Engineer: The target is a DUF1642 domain-containing protein from Streptococcus suis.

Target sequence: MYTVEIPDPNSYCDYRYLSRNENGICLDASNNTKWKQKKRNQFTESEIKQDFEWAWDAGFAKEVGDD

Starting binder: MTTRAVLELYIKYIPKFLGGAAPKVARRLEKLAKKADSMTPHEVGNETVRIFLGEMSKKEVLDSLIRAENDAKRKGLLNLEMFTIFIKEKLAQN

Predicted structure:
């Protein structure tokens, strides 16, 4: 499982990342240092490559627990 | 979406935020897209910023990217929102 974090120089929140809600995949923001541990923020390699291959290739996908 | 695919989508989207710079920037971005499959996303992002800065001041580019990001967010255009944020980060590094 992977998280996808996007650096945002103008964000008021510490973290911007791919998440899920009732409408599907979305971009979320929070100051929660444990955001990676939430299942709604975790994706498979296949899910990321299907719709966000450029972000995978940019190195924005990190395996949960590889920190 | 591959890097080339998202850049091609961006080329159709971004010109409405670029004012008078739109024609020249769009032409140069189209040339970039043709070689994007041989480039990393970071190389594409850096070159995109260089193309913008060839026609616009840094302040003008940032203002345009913020408007584009807000528009993409409002319309639910997730890849365009993310790619705009990515270009905004590349701009900050210049």
């Amino acid at each position: 499982m992977y998280t996808v974090e996007i650096p945002d120089p103008n964000s008021y929140c510490d973290y911007r990342y791919l998440s899920r809600n009732e409408n599907g995949i979305c971009l979320d923001a929070s100051n929660n240092t444990k955001w990676k541990q939430k299942k709604r923020n975790q994706f498979t390699e296949s899910e990321i490559k299907q719709d966000f291959e450029w972000a995978w290739d940019a190195g924005f996908a990190k395996e949960v627990g590889d920190d | 979406m591959t890097t080339r695919a998202v850049l091609e989508l961006y080329i159709k989207y971004i010109p409405k935020f670029l004012g008078g710079a739109a024609p020249k920037v769009a032409r140069r971005l189209e040339k970039l897209a043709k070689k994007a499959d041989s480039m990393t996303p970071h190389e594409v992002g850096n070159e995109t910023v260089r193309i913008f800065l060839g026609e616009m001041s840094k302040k003008e580019v940032l203002d345009s990217l913020i408007r584009a990001e807000n528009d993409a967010k409002r319309k639910g255009l997730l890849n365009l929102e993310m790619f705009t944020i990515f270009i905004k980060e590349k701009l900050a590094q210049n």

Analyst: Every structure and outcome here is a computed prediction, untested by experiment.

Engineer: The first variant swaps P to G at position 41, where the binder's proline rests against target D57 and A58. Keep or toss, for predicted binding?

Analyst: Toss; modelled binding worsens sharply. G41 makes no lasting contact, and binder H42 loses target F60. The proline ring probably supplies both packing and rigidity, which glycine lacks.

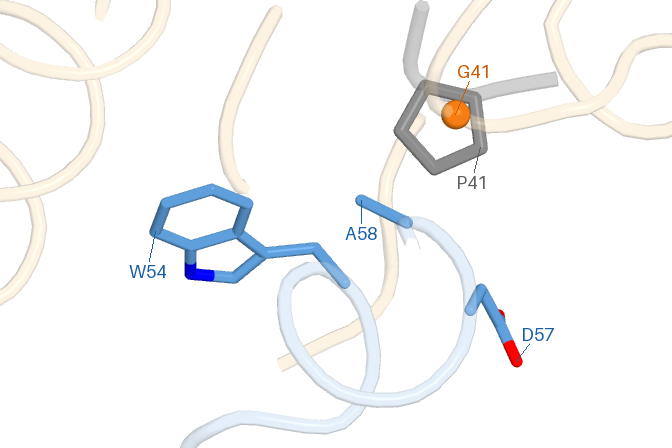
P to G at position 41 near target W54, D57 and A58, with the old side chain gray, the new orange and target residues blue. Throughout, dashed lines are the polar contacts of just the one model drawn; the text goes by what most predictions agree on, which may be fewer bonds.

Engineer: Your verdict on T to S at position 2, M to Y at 56 and N to S at 79? T2 grazes target E53 and W54, and M56 has no stable contact. N79 hydrogen-bonds to target W54 and the D51 backbone, and touches F52.

Analyst: Neither help nor hindrance in the prediction. Positions 2 and 56 stay peripheral, and S79 only brushes target D51 and F52, so those hydrogen bonds seem dispensable here.

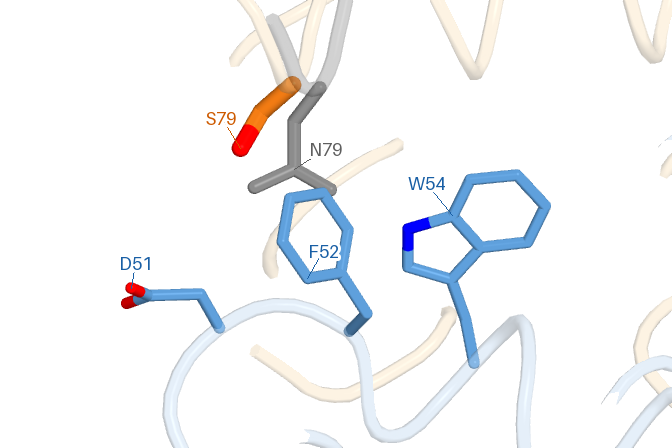
N to S at position 79, with target D51, F52 and W54.

Engineer: Is the predicted effect of E to Q at position 69 positive, negative or null? E69 forms a salt bridge with target R16 and lies near D8.

Analyst: Positive, making this the current lead. Q69 hydrogen-bonds to target D8. Relieving repulsion between the acids apparently outweighs losing the R16 salt bridges from both position 69 and binder E81.

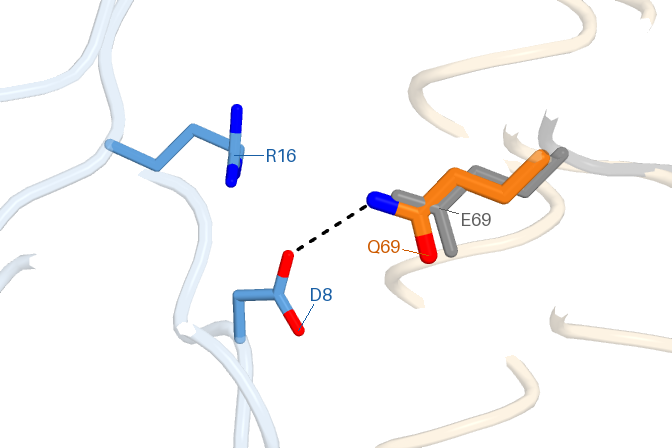
E to Q at position 69, with target D8 and R16.

Engineer: Is binding worse or better with P to L at position 41 and E to Q at 81? P41 touches target D57 and A58; E81 touches L27.

Analyst: Far worse, as modelled. Q81 keeps target L27, but L41 trades D57 for W54, and binder H42 stops packing against A58. Leucine may unsettle that corner, though the swaps aren't separated.

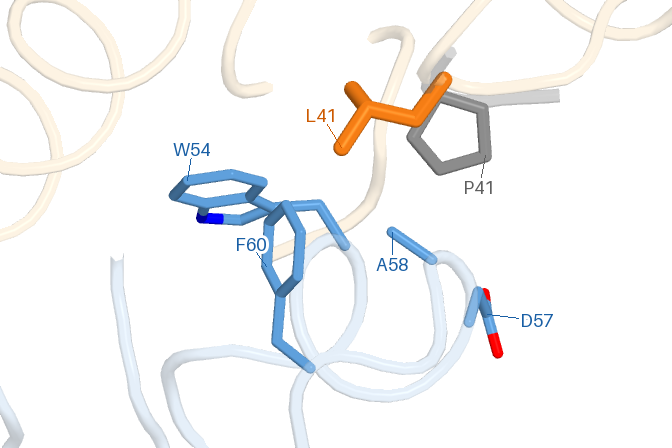
P to L at position 41, with target W54, D57, A58 and F60.

Engineer: Is N to V at position 79 tolerated? The asparagine contacts target D51, F52 and W54.

Analyst: No, predicted affinity falls. V79 keeps only F52. Serine shed the same hydrogen bonds without cost, so valine's branched, nonpolar shape may suit this polar spot in the helix poorly.

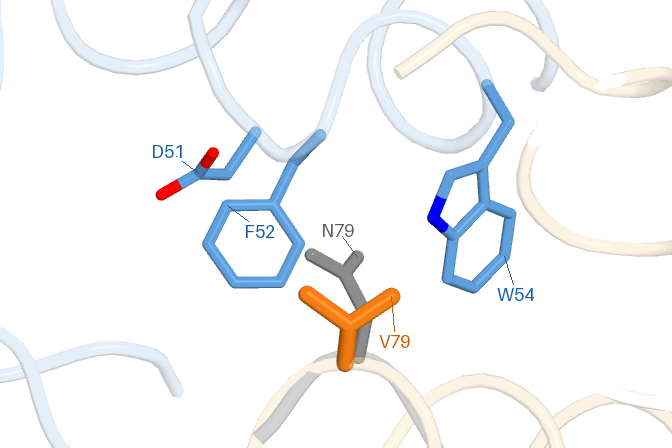
N to V at position 79, with target D51, F52 and W54.

Engineer: Would L to I at position 78 with A to M at 92 raise or lower binding? L78 nestles against target L18, I25, C26, L27 and F52; A92 touches P9.

Analyst: Neither; binding is expected to stay about level. I78 keeps just C26 and F52, and M92 still meets P9. Leucine's wider reach may add little.

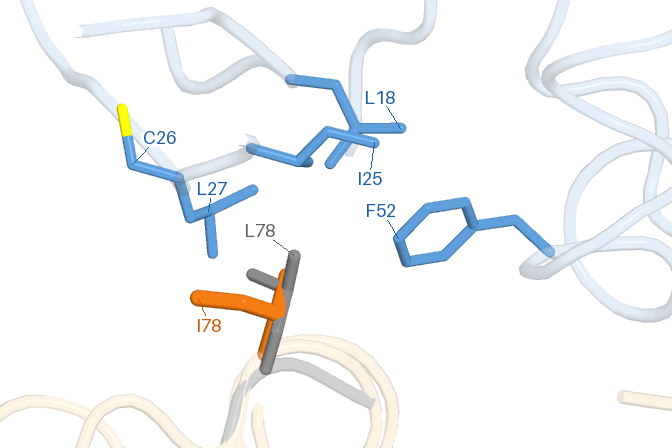
L to I at position 78, with target L18, I25, C26, L27 and F52.

Engineer: And L to A at position 78, in that same hydrophobic patch: keep or toss?

Analyst: Either; predicted binding hardly moves, so the current lead stands. A78 still touches target C26 and F52, while binder M82 gains target A55. A methyl group seems sufficient.

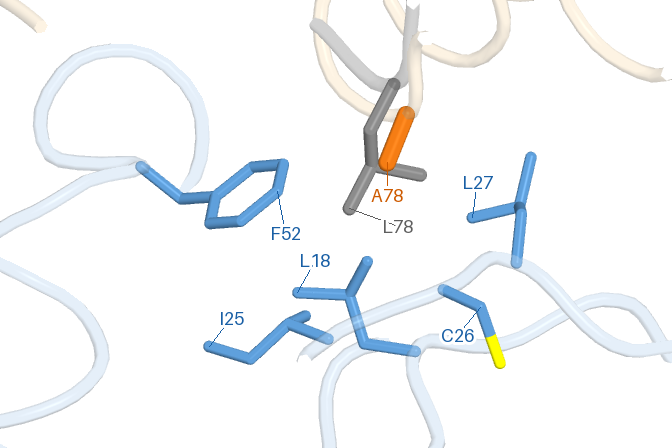
L to A at position 78, with target L18, I25, C26, L27 and F52.

Engineer: Does T to S at position 2 alone help or hinder? The threonine skims target E53 and W54.

Analyst: Neither, really, in the model. Serine skims the same residues, suggesting that threonine's methyl contributes little.

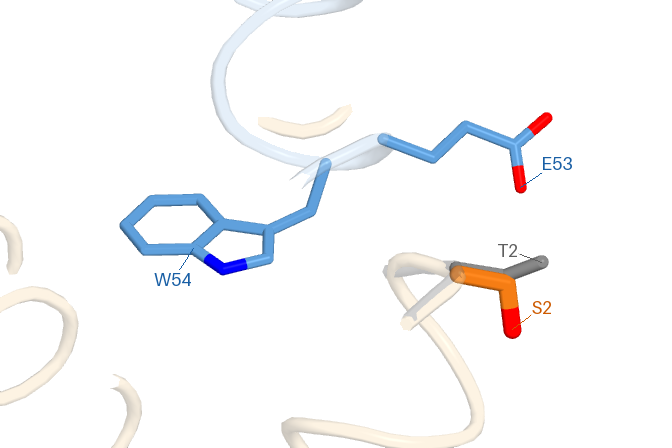
T to S at position 2, with target E53 and W54.

Engineer: What is the effect of M to D at position 82, F to L at 86 and K to L at 88? M82 sits among target I6, L18, L27, F52 and W54. F86 touches target W54 and F60, and K88 forms a salt bridge with D8.

Analyst: Strongly negative in the prediction, with no reliable bound arrangement to read contacts from. Burying aspartate's charge among hydrophobic residues is a plausible cause, but the other swaps could contribute.

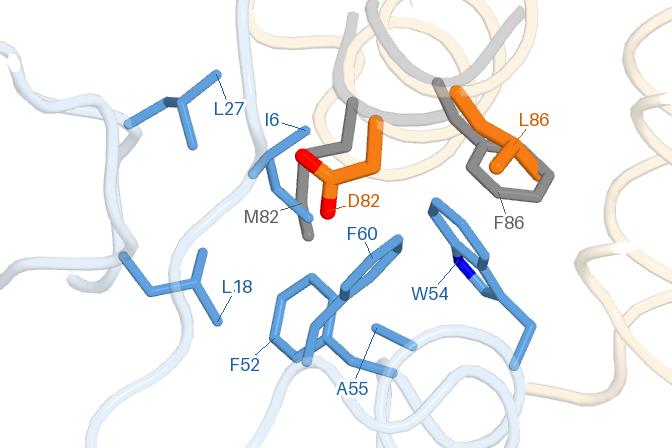
M to D at position 82 and F to L at 86, overlaid on the earlier design's pose, with target I6, L18, L27, F52, W54, A55 and F60.

Engineer: Worse or better with M to H at position 82 and E to Q at 89? M82 fills that target pocket, and E89 lies against target P7.

Analyst: Computed binding is much worse. H82 stays in the pocket but loses target F52, while Q89 hydrogen-bonds to the P7 backbone. A rigid, polar ring probably fits less well than flexible methionine, although neither swap is isolated.

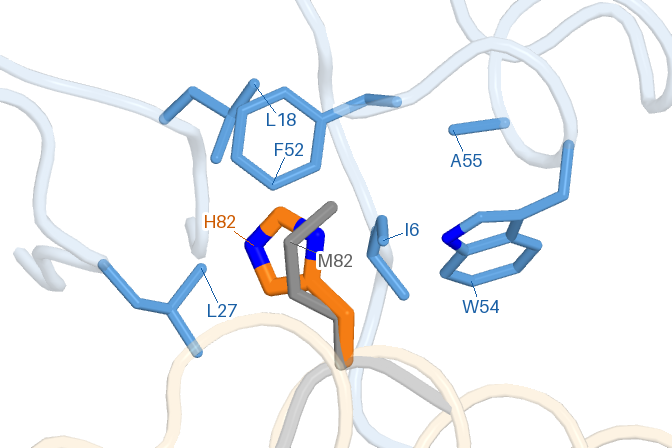
M to H at position 82, with target I6, L18, L27, F52, W54 and A55.

Engineer: Is T to I at position 2 tolerated, given threonine's glancing contact with target E53 and W54?

Analyst: Yes, with predicted affinity essentially unchanged. I2 leans on E53, but a hydrophobic side chain likely gains little from a glutamate.

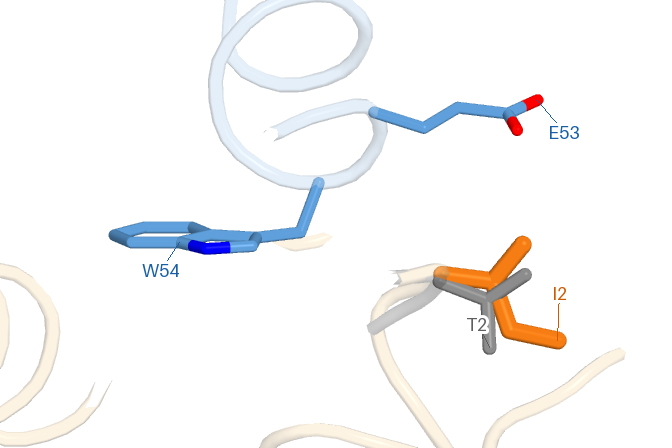
T to I at position 2, with target E53 and W54.

Engineer: Would L to A at position 78 plus E to L at 89 raise or lower binding? L78 covers the patch around target C26 and F52; E89 touches target P7.

Analyst: Raise it, the model predicts, and both swaps enter the current lead. A78 keeps C26 and F52, L89 keeps P7, and binder M82 gains target A55 and F60. Alanine alone was neutral, which points to L89, perhaps because leucine suits proline's nonpolar ring better than a charged side chain does.

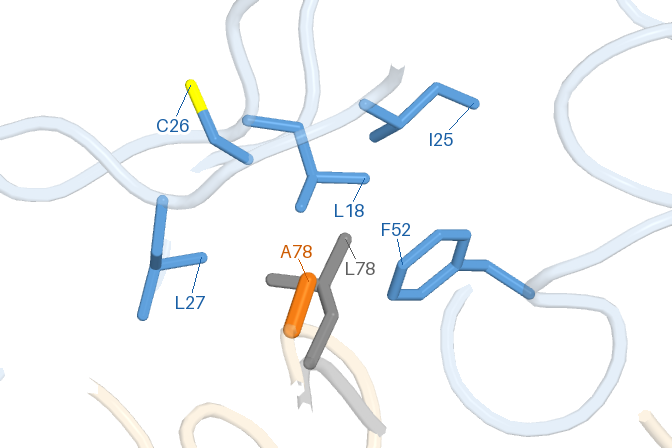
L to A at position 78, with target L18, I25, C26, L27 and F52.

Engineer: Keep or toss Y to F at position 10, N to S at 79 and K to E at 88? Binder Y10 has no regular contact. N79 hydrogen-bonds to target D51 and W54, and K88 to target N10, alongside its D8 salt bridge.

Analyst: Keep; predicted binding improves, and all three join the current lead. F10 stays off the interface, and S79 preserves asparagine's hydrogen bonds this time. E88 keeps target N10 but puts like charge beside D8, and binder Q69 loses its D8 bond. Binder M82 gains target V4 and L89 gains P9, yet the contacts don't clearly explain the improvement or single out a swap.

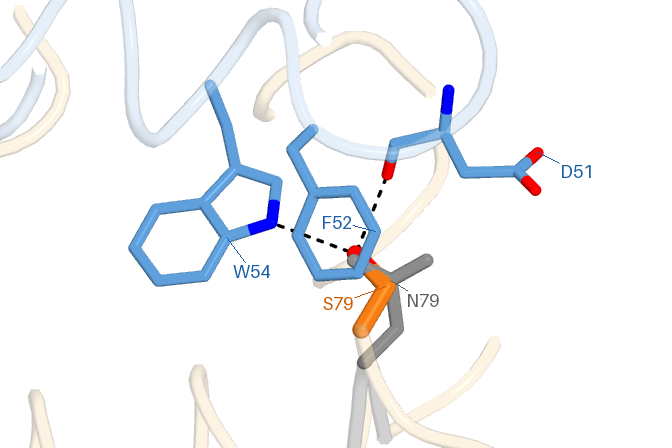
N to S at position 79, with target D51, F52 and W54.

Engineer: Your verdict on S to D at position 79, E to I at 81 and L to M at 89? S79 bonds to target W54 and the D51 backbone, E81 touches target L27, and L89 meets P7 and P9.

Analyst: A large predicted hindrance. I81 keeps L27, M89 trades P9 for I6, and D79 loses the D51 bond. Aspartate's side chain cannot normally donate a hydrogen bond and may repel D51, but any of these swaps could be responsible.

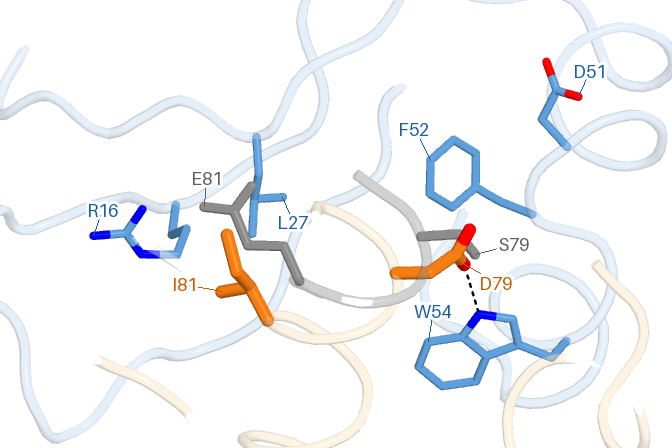
S to D at position 79 and E to I at 81, with target R16, L27, D51, F52 and W54.

Engineer: Positive, negative or null for A to F at position 78 with I to M at 85? A78 touches target C26 and F52; I85 touches I6 and D8.

Analyst: Negative, as computed. M85 adds target R16, but F78 loses F52, and binder M82 loses target V4 and L18. Either longer side chain might nudge the helix out of place.

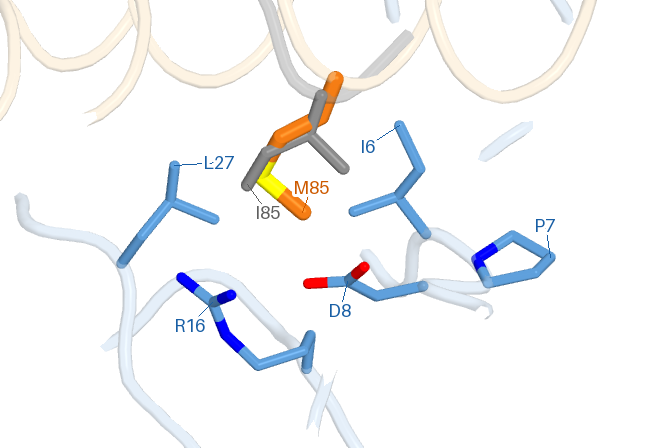
I to M at position 85, with target I6, P7, D8, R16 and L27.

Engineer: Worse or better with T to A at position 2 and P to L at 41? T2 brushes target E53 and W54; P41 rests on D57 and A58.

Analyst: Worse, by prediction. A2 behaves like threonine, while L41 again shifts toward target W54, and binder H42 loses its hydrogen bond and packing with target A58. Position 2 has tolerated other swaps, so losing proline is the likelier cause.

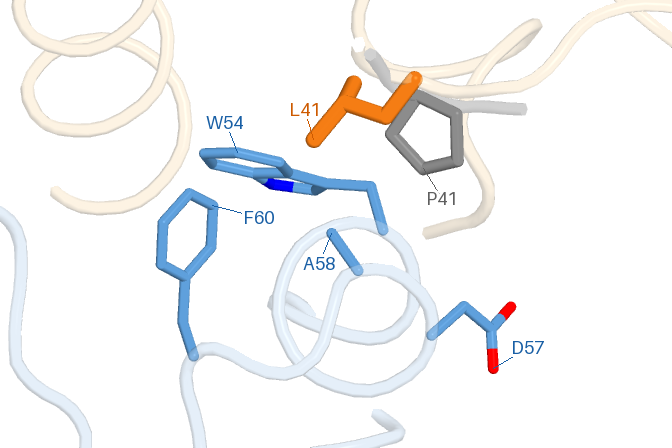
P to L at position 41, with target W54, D57, A58 and F60.

Engineer: Which design comes out best overall?

Analyst: The current lead, carrying F10, Q69, A78, S79, E88 and L89. It is predicted to bind far better than the start, with a confidently modelled interface.

Final binder: MTTRAVLELFIKYIPKFLGGAAPKVARRLEKLAKKADSMTPHEVGNETVRIFLGEMSKKEVLDSLIRAQNDAKRKGLASLEMFTIFIELKLAQN

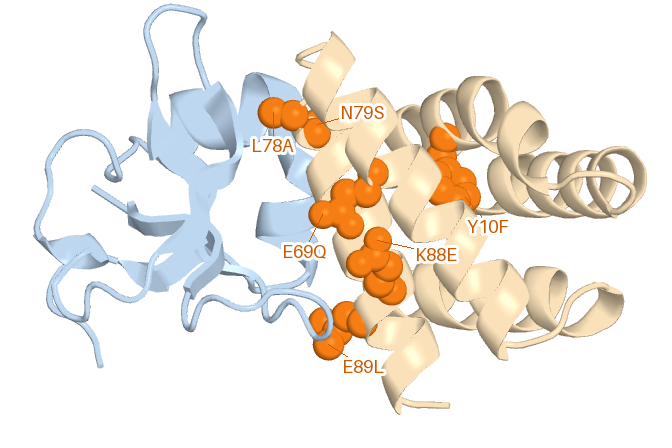
The final complex, with the target pale blue, the binder pale orange and side chains that differ from the start as orange spheres.

Engineer: What does this target want from a binder?

Analyst: The predictions favor a helix with a flexible hydrophobic residue, M82, in the pocket around target I6, L18, L27, F52 and W54. Binder F83, F86 and V6 add packing against target W54, I85 meets I6, and L89 covers P7 and P9. At the edges, binder M1 makes backbone hydrogen bonds, while P41 and H42 hold target A58.

They also favor neutral glutamine over glutamate at binder position 69, and serine or asparagine at 79. Alanine suffices at 78, and position 2 is permissive. They argue against replacing P41 or putting valine at 79. Less certainly, since these swaps came with others, they discourage polar residues at 82, aspartate at 79 and an aromatic ring at 78.